# Fitting a minibinder to an NTF2 family protein

The site on this nuclear transport factor 2 family protein, from an Anaerolineae bacterium, posed a problem of mixed chemistry. Methionines, leucines and isoleucines offered a greasy helical surface, but charged side chains lay close by. A binder had to cover the first without stranding the second. All structures and outcomes here were computed, and none came from an assay.

Target sequence: MDQRYQDFVAAWEDVVARDDLRGMAMMFTEDAVFRSPAVYKPYQGRKTIAGILSMVVQVFGPLTYTNWWANDAGGVVMQFATTVASPDGDKRLEIEGVDIFQLDDAGKITELRVMIRPLRGLQAVAAGMEALIAQMASSQ

Starting 86-residue binder: SEFAEAVDELLELFEENDENFDALAEQAMKQSDDPLVKEFVRKHKEKIDEAEDDEERFYIVLGFILGMLAYAAGNEELFRRFLRRQ

Predicted starting complex, target first:
């Protein structure tokens, strides 16, 4: 096993656990692509990705990484579990998903693709993001 | 879709506010008498004053916005995590 994948997984877990927005962003290439679990449209650019992922921190409960896999071509998959508030806010829904990373030869992320289950949980994530954005707009 | 439009609006909002820390700080101070908010404002003002370039300022402002969102939502645990960040 290439030590670079073990090092990458440890670094990613660390920046996530510390809410290190700049550290997380600097793990991406400048023109990296993010593919969300909710919409087909890709997002490009380190700052754009940092913004999206930082908002997800507001929506998710405590997040744990439960397993990971890597291939011989720079691919890394990290499985996670967390919770999200139901759309009406009455309870928290358990969700799980995967972060699918493509790394370049320098170990930087060129693409992050995320998938989440179950469907009801994914819908709650989308609703939580929409509510957060509405709150931001009203506080200006 | 509504979700994609919301994300685009959020990103536009971040870009509009990353150069306006003083306005964000003033708004936070108007909305709260909490000493922790005053400390949060003070710490981010120091980070902004010490920032080396526009990209570093962007991440500082982003962290400020997110901490204040957590505060407004009553998420004290998350707010305190942002308060402790470099």

Every swap was made in the binder, on the best design so far, here called the working design.

## The binder's fourth helix and its neighbors

The first candidate changed tyrosine 59 to arginine. The tyrosine had rested against the target's Arg22, Ala25 and Ala50. In the prediction, this variant looked like a much worse binder than the starting design, and it was dropped. No reliable pose emerged, but trading an aromatic ring for a positive charge beside the target's Arg22 plausibly cost packing and added repulsion.

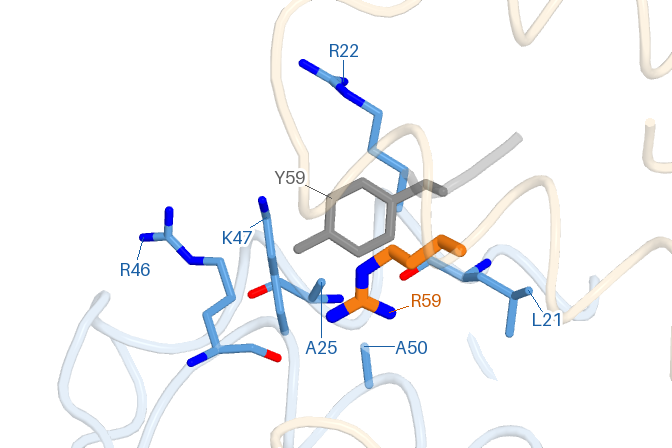
Tyrosine 59 to arginine, overlaid on the earlier pose near the target's Arg22, Ala25 and Ala50, with the old side chain gray, the new one orange and target residues blue. Only one of the repeated predictions is pictured each time, with dashes for its possible hydrogen bonds; only those that persist from model to model count as bonds in the text.

Next came alanine 70 to phenylalanine with alanine 72 to isoleucine, where the alanines had grazed the target's Gln58 and Gln135, respectively. Of the two designs, the better predicted binder was the working design, by far. The variant could not be placed with confidence; perhaps one or both larger side chains lacked room.

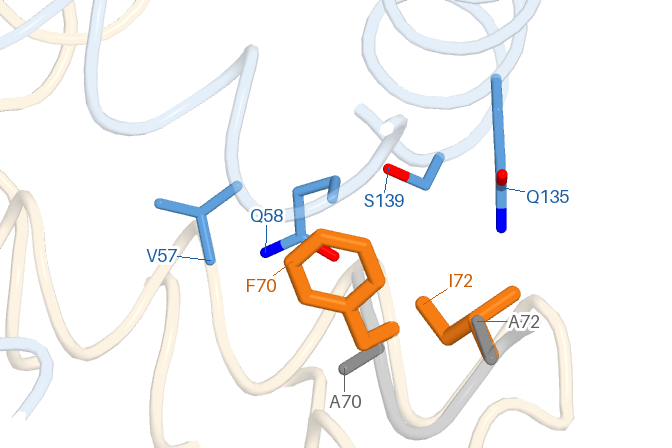
Alanine 70 to phenylalanine and alanine 72 to isoleucine, overlaid on the earlier pose near the target's Gln58 and Gln135.

Another candidate paired phenylalanine 58 to tyrosine with leucine 66 to serine. The phenylalanine had leaned on the target's Lys47; the leucine had touched its Ser54, Met55 and Gln58, with a backbone hydrogen bond to Gln58. The pair yielded a binder predicted to grip much more firmly, and it became the working design. Tyr58 kept its packing and added a hydrogen bond to the target's Lys47 backbone, while Ser66 retained only the backbone bond. The added hydroxyl at 58, relief of crowding at 66, or both could have been responsible.

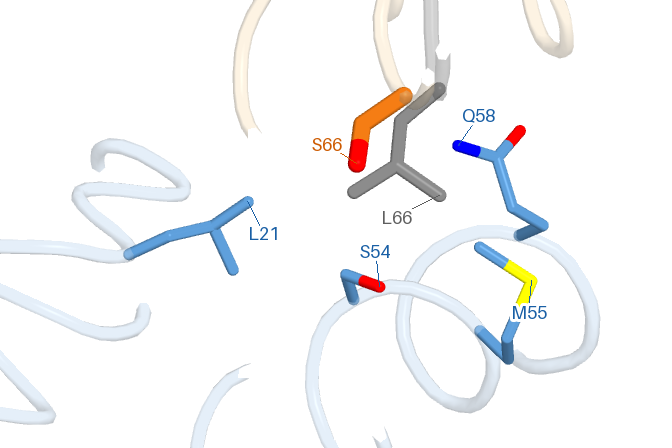
Leucine 66 to serine, beside the target's Ser54, Met55 and Gln58.

Then came alanine 6 to lysine, serine 66 to glutamate and phenylalanine 82 to methionine. The old residues had met the target's Glu130, its Gln58, and its Leu21 and Val57, respectively. These swaps made the modelled binding worse and were discarded. Lys6 lay against the target's Ile133, Glu66 approached the like-charged Asp19, and Met82 only brushed Asp19. Repulsion and lost aromatic packing were both reasonable suspects.

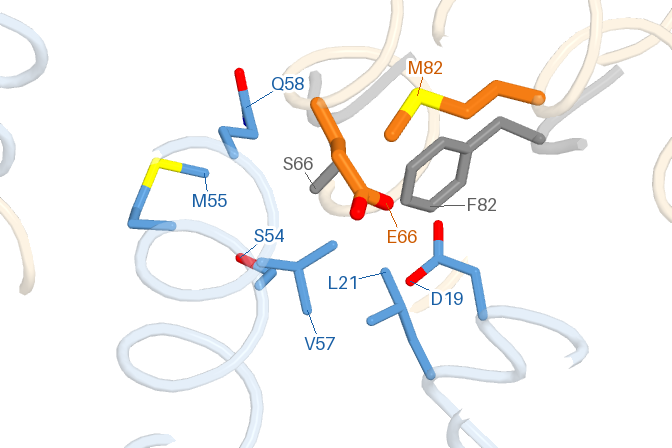
Serine 66 to glutamate and phenylalanine 82 to methionine, with the target's Asp19, Leu21, Val57 and Gln58.

## Around the target's Asp19, and across the site

Phenylalanine 14 to glutamine was tried with arginine 81 to histidine. The phenylalanine had covered the target's Gly51, and the arginine had formed a salt bridge with its Asp19. The variant looked neither better nor worse in the prediction, so the working design stayed. Gln14 made little contact, while His81 hydrogen-bonded to the target's Asp19 and Ala17 backbone. Losses and gains may have cancelled.

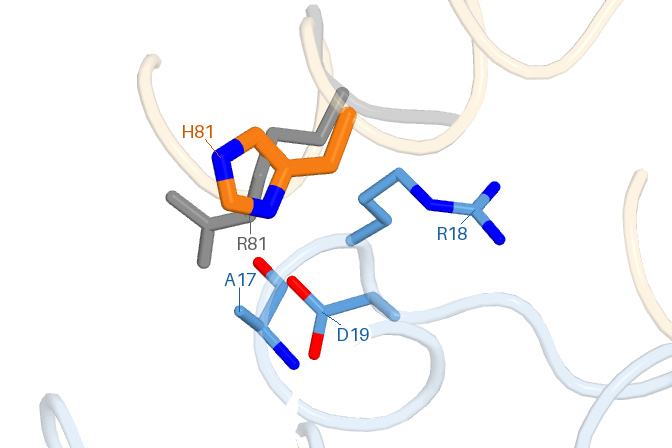
Arginine 81 to histidine, beside the target's Ala17, Arg18 and Asp19.

The following candidate combined glutamate 2 to valine, glutamine 27 to methionine and arginine 81 to valine. The old residues had, respectively, sat near the target's like-charged Glu130, hydrogen-bonded to its Ser139 backbone and paired with its Asp19. Neither design was the better predicted binder, and the swaps were left behind. Val2 packed against the target's Glu130, while Met27 and Val81 made only glancing contact. Removing a repulsion may have offset the lost polar bonds.

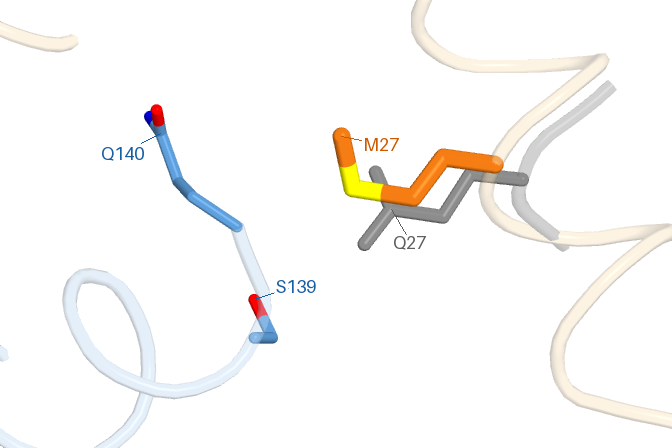
Glutamine 27 to methionine, near the target's Ser139 and Gln140.

Arginine 81 to lysine was then tested alone, again replacing the partner of the target's Asp19. It yielded a binder expected to grip more firmly and was carried forward. Lys81 kept the salt bridge and also hydrogen-bonded to the target's Ala17 backbone, while the binder's Arg85 exchanged a salt bridge with Asp20 for bonds to the Arg18 and Asp19 backbone. Lysine's advantage may have been offering both the charge pair, which histidine had lacked, and the backbone bond, which arginine had lacked.

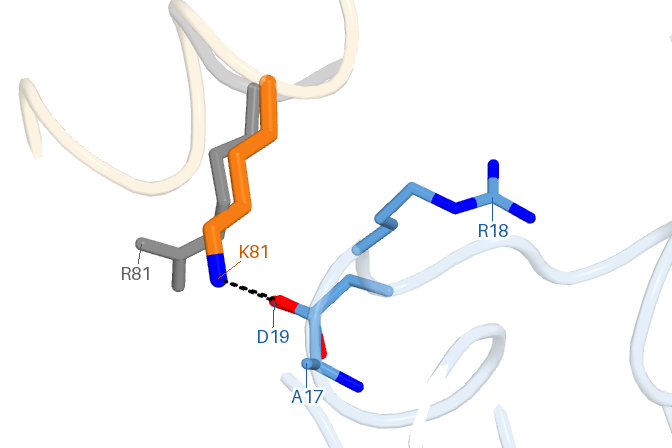
Arginine 81 to lysine, with the target's Ala17, Arg18 and Asp19.

Leucine 69 to alanine shortened a side chain that had nestled among the target's Met55, Leu132 and Met136. The swap made the computed binding far worse and was rejected. With no trustworthy pose to inspect, the likeliest explanation was that a methyl group could not fill this hydrophobic patch.

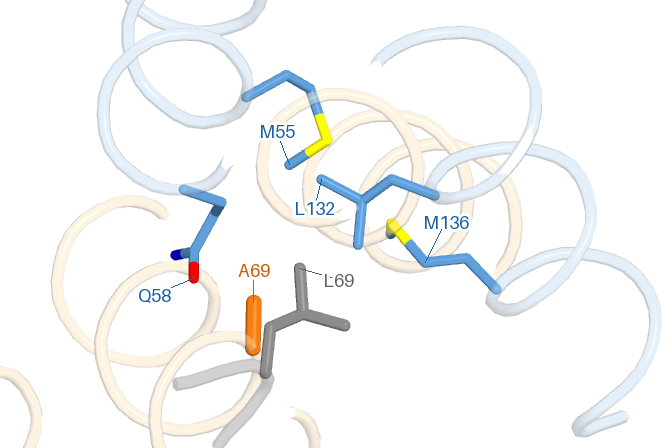
Leucine 69 to alanine, overlaid on the earlier pose among the target's Met55, Leu132 and Met136.

Alanine 4 to leucine, glutamine 27 to phenylalanine and lysine 81 to threonine came together. The alanine had skimmed the target's Val39 and Tyr43, the glutamine had bonded to its Ser139 backbone, and the lysine had held its Ala17 and Asp19. The variant looked like a far worse binder in the model and was not kept. Leu4 and Phe27 packed on the target's Tyr43 and Ser139, while Thr81 hardly reached Asp19. Lost polar bonds probably contributed, but similar losses had been tolerated with Met27 and Val81, so they did not fully explain the drop.

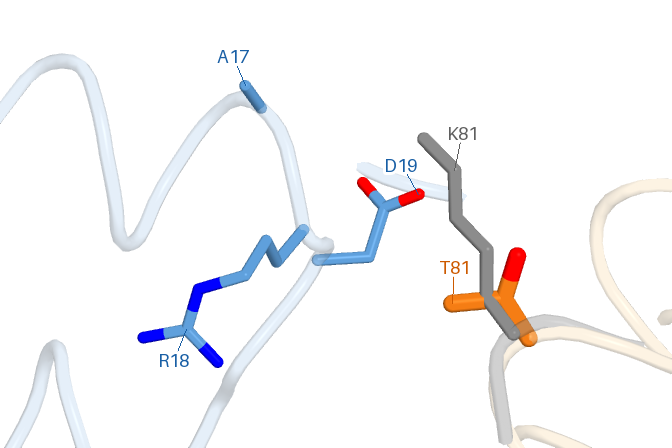
Lysine 81 to threonine, near the target's Ala17, Arg18 and Asp19.

Glutamate 56 to isoleucine and arginine 85 to alanine replaced two charges. The glutamate had paired with the target's Arg22; the arginine had touched its Asp20 and bonded to the Arg18 and Asp19 backbone, close to Arg18's like charge. The prediction favored neither design, so the working design stood. Ile56 packed on the target's Arg22, and Ala85 made no lasting contact. The lost bonds may have been worth little, since water competes well for exposed polar groups.

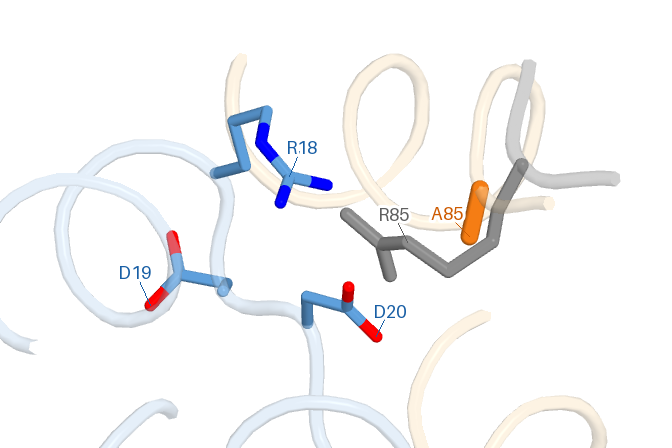
Arginine 85 to alanine, beside the target's Arg18, Asp19 and Asp20.

## The target's Met55 and the surrounding surface

Serine 66 to phenylalanine altered a residue whose only contact had been the backbone bond to the target's Gln58. It yielded a binder predicted to grip much less firmly and was dropped. Phe66 kept that bond and pressed against the target's Ser54, Met55, Gln58 and Met136, while the binder's distant Phe3 changed partners. The ring probably wedged the binder into a poorer fit despite the added contacts, consistent with serine having fared best here.

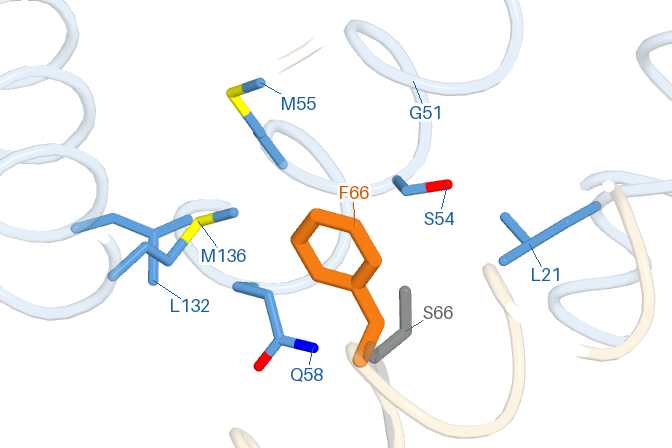
Serine 66 to phenylalanine, among the target's Ser54, Met55, Gln58 and Met136.

Alanine 4 to isoleucine enlarged a residue that had just brushed the target's Val39 and Tyr43. The swap left predicted binding about the same and was not adopted. Ile4 lay against the target's Val39 and Lys41, but this peripheral packing apparently added little.

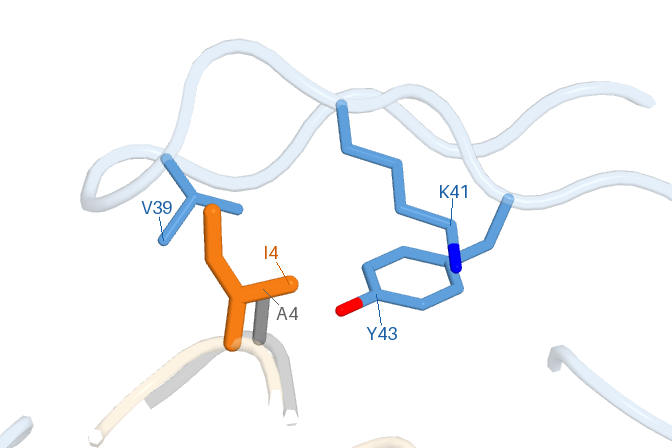
Alanine 4 to isoleucine, near the target's Val39, Lys41 and Tyr43.

Leucine 10 to tyrosine came with glutamate 55 to leucine. The leucine had contacted the target's Met55, Ile133 and Met136; the glutamate had paired with its Arg46 and leaned on Lys47. The variant looked like a worse predicted binder and was set aside. Tyr10 kept its partners and hydrogen-bonded to the target's Ser54, but Leu55 lost the salt bridge, and the binder's Phe14 and Tyr59 shed contacts. Bulk at 10 or the missing charge at 55 could have been the cause.

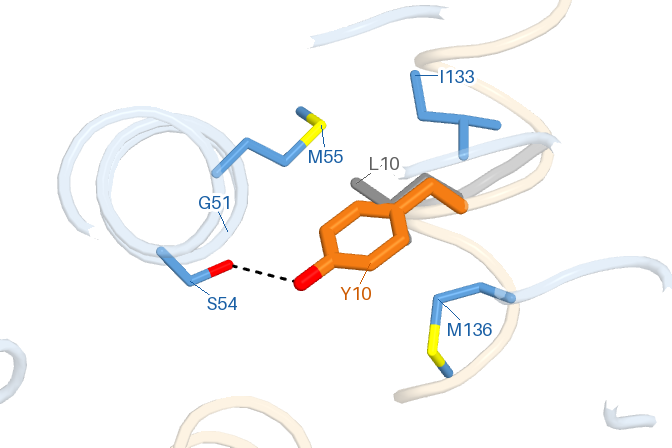
Leucine 10 to tyrosine, with the target's Ser54, Met55, Ile133 and Met136.

Tyrosine 58 to alanine removed the ring that had lain on the target's Lys47 and bonded to its backbone. The working design was by far the better computed binder and remained. Ala58 scarcely reached Lys47, and the binder's Phe14 lost the target's Gly51. The tyrosine evidently mattered, though this swap could not separate ring from hydroxyl.

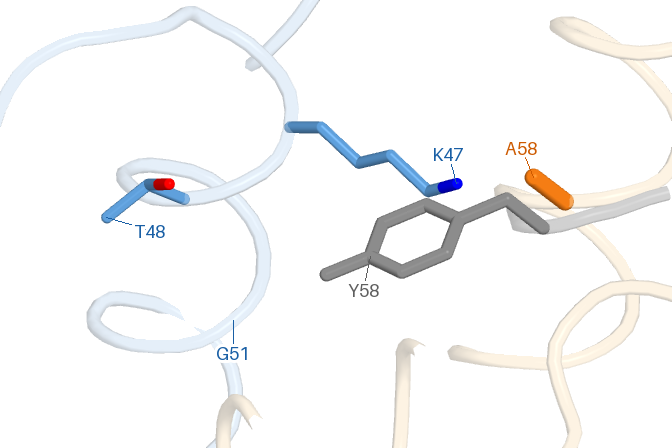
Tyrosine 58 to alanine, beside the target's Lys47, Thr48 and Gly51.

## The binder's first and fifth helices

Alanine 4 to isoleucine returned alongside leucine 10 to alanine and leucine 13 to methionine. Ala4 had grazed the target's Val39 and Tyr43, Leu10 had touched its Met55, Ile133 and Met136, and Leu13 had lacked a steady partner. The trio yielded a binder predicted to grip more firmly, which became the working design. Ile4 met the target's Val39, Ala10 still reached Met55 and Ile133, and Met13 brushed Met136. The binder's Glu15 also gained a salt bridge with the target's Lys47. Since Ile4 alone had been neutral, the benefit probably involved 10 or 13, perhaps because a smaller residue at 10 let the helix settle.

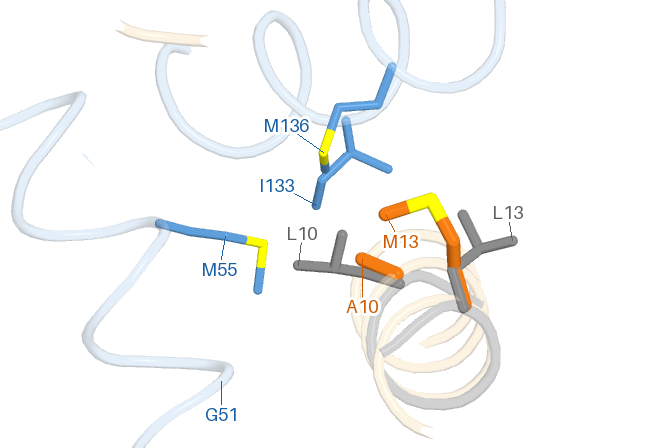
Leucine 10 to alanine and leucine 13 to methionine, near the target's Met55, Ile133 and Met136.

Glutamate 15 to lysine was paired with phenylalanine 82 to lysine. The glutamate had held the target's Lys47, and the phenylalanine had covered its Leu21. The swaps made the modelled binding worse and were not retained. Lys15 found no stable partner, and Lys82 paired with the target's Asp19 while Lys81 lost that bridge. The new charge pair seemingly just displaced an old one, leaving the other losses uncompensated.

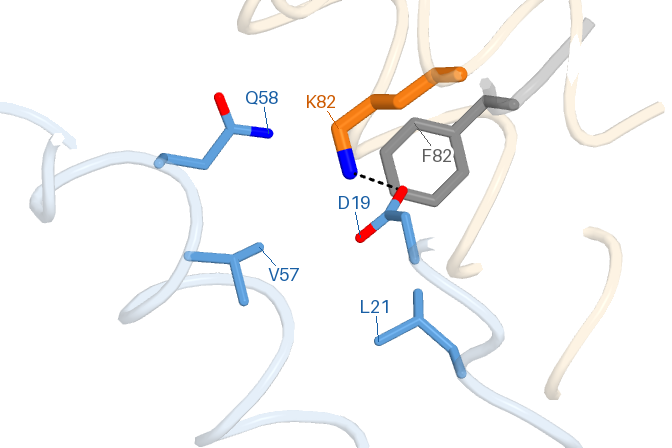
Phenylalanine 82 to lysine, with the target's Asp19 and Leu21.

## What the target asked of a binder

The best design carried Ile4, Ala10, Met13, Tyr58, Ser66 and Lys81. Its modelled interface was confident, and it was predicted to bind far better than the start.

Final sequence: SEFIEAVDEALEMFEENDENFDALAEQAMKQSDDPLVKEFVRKHKEKIDEAEDDEERYYIVLGFISGMLAYAAGNEELFRKFLRRQ

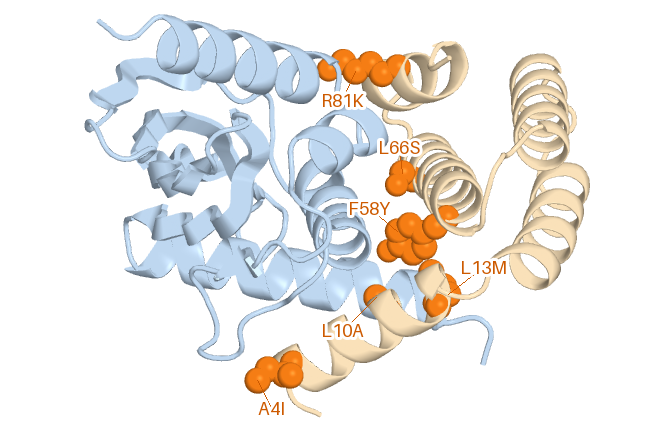
The whole final complex, target pale blue and binder pale orange, with side chains that differ from the start as orange spheres.

The predictions favored a binder with tyrosine at 58 against the target's Lys47, tyrosine at 59 across its Arg22, Ala25 and Ala50, and leucine at 69 on its Leu132 and Met136. They also favored a small residue at 66 and lysine at 81, facing the target's Asp19 and Ala17 backbone.

Evidence from combined swaps more tentatively supported alanine at binder position 10, phenylalanine at 82, and glutamates at 15 and 55 opposite the target's Lys47 and Arg46. Positions 4, 56 and 85 appeared tolerant. The predictions argued against trimming 58 or 69, placing a positive charge at 59, and adding bulk at 66 or at 70 and 72 together.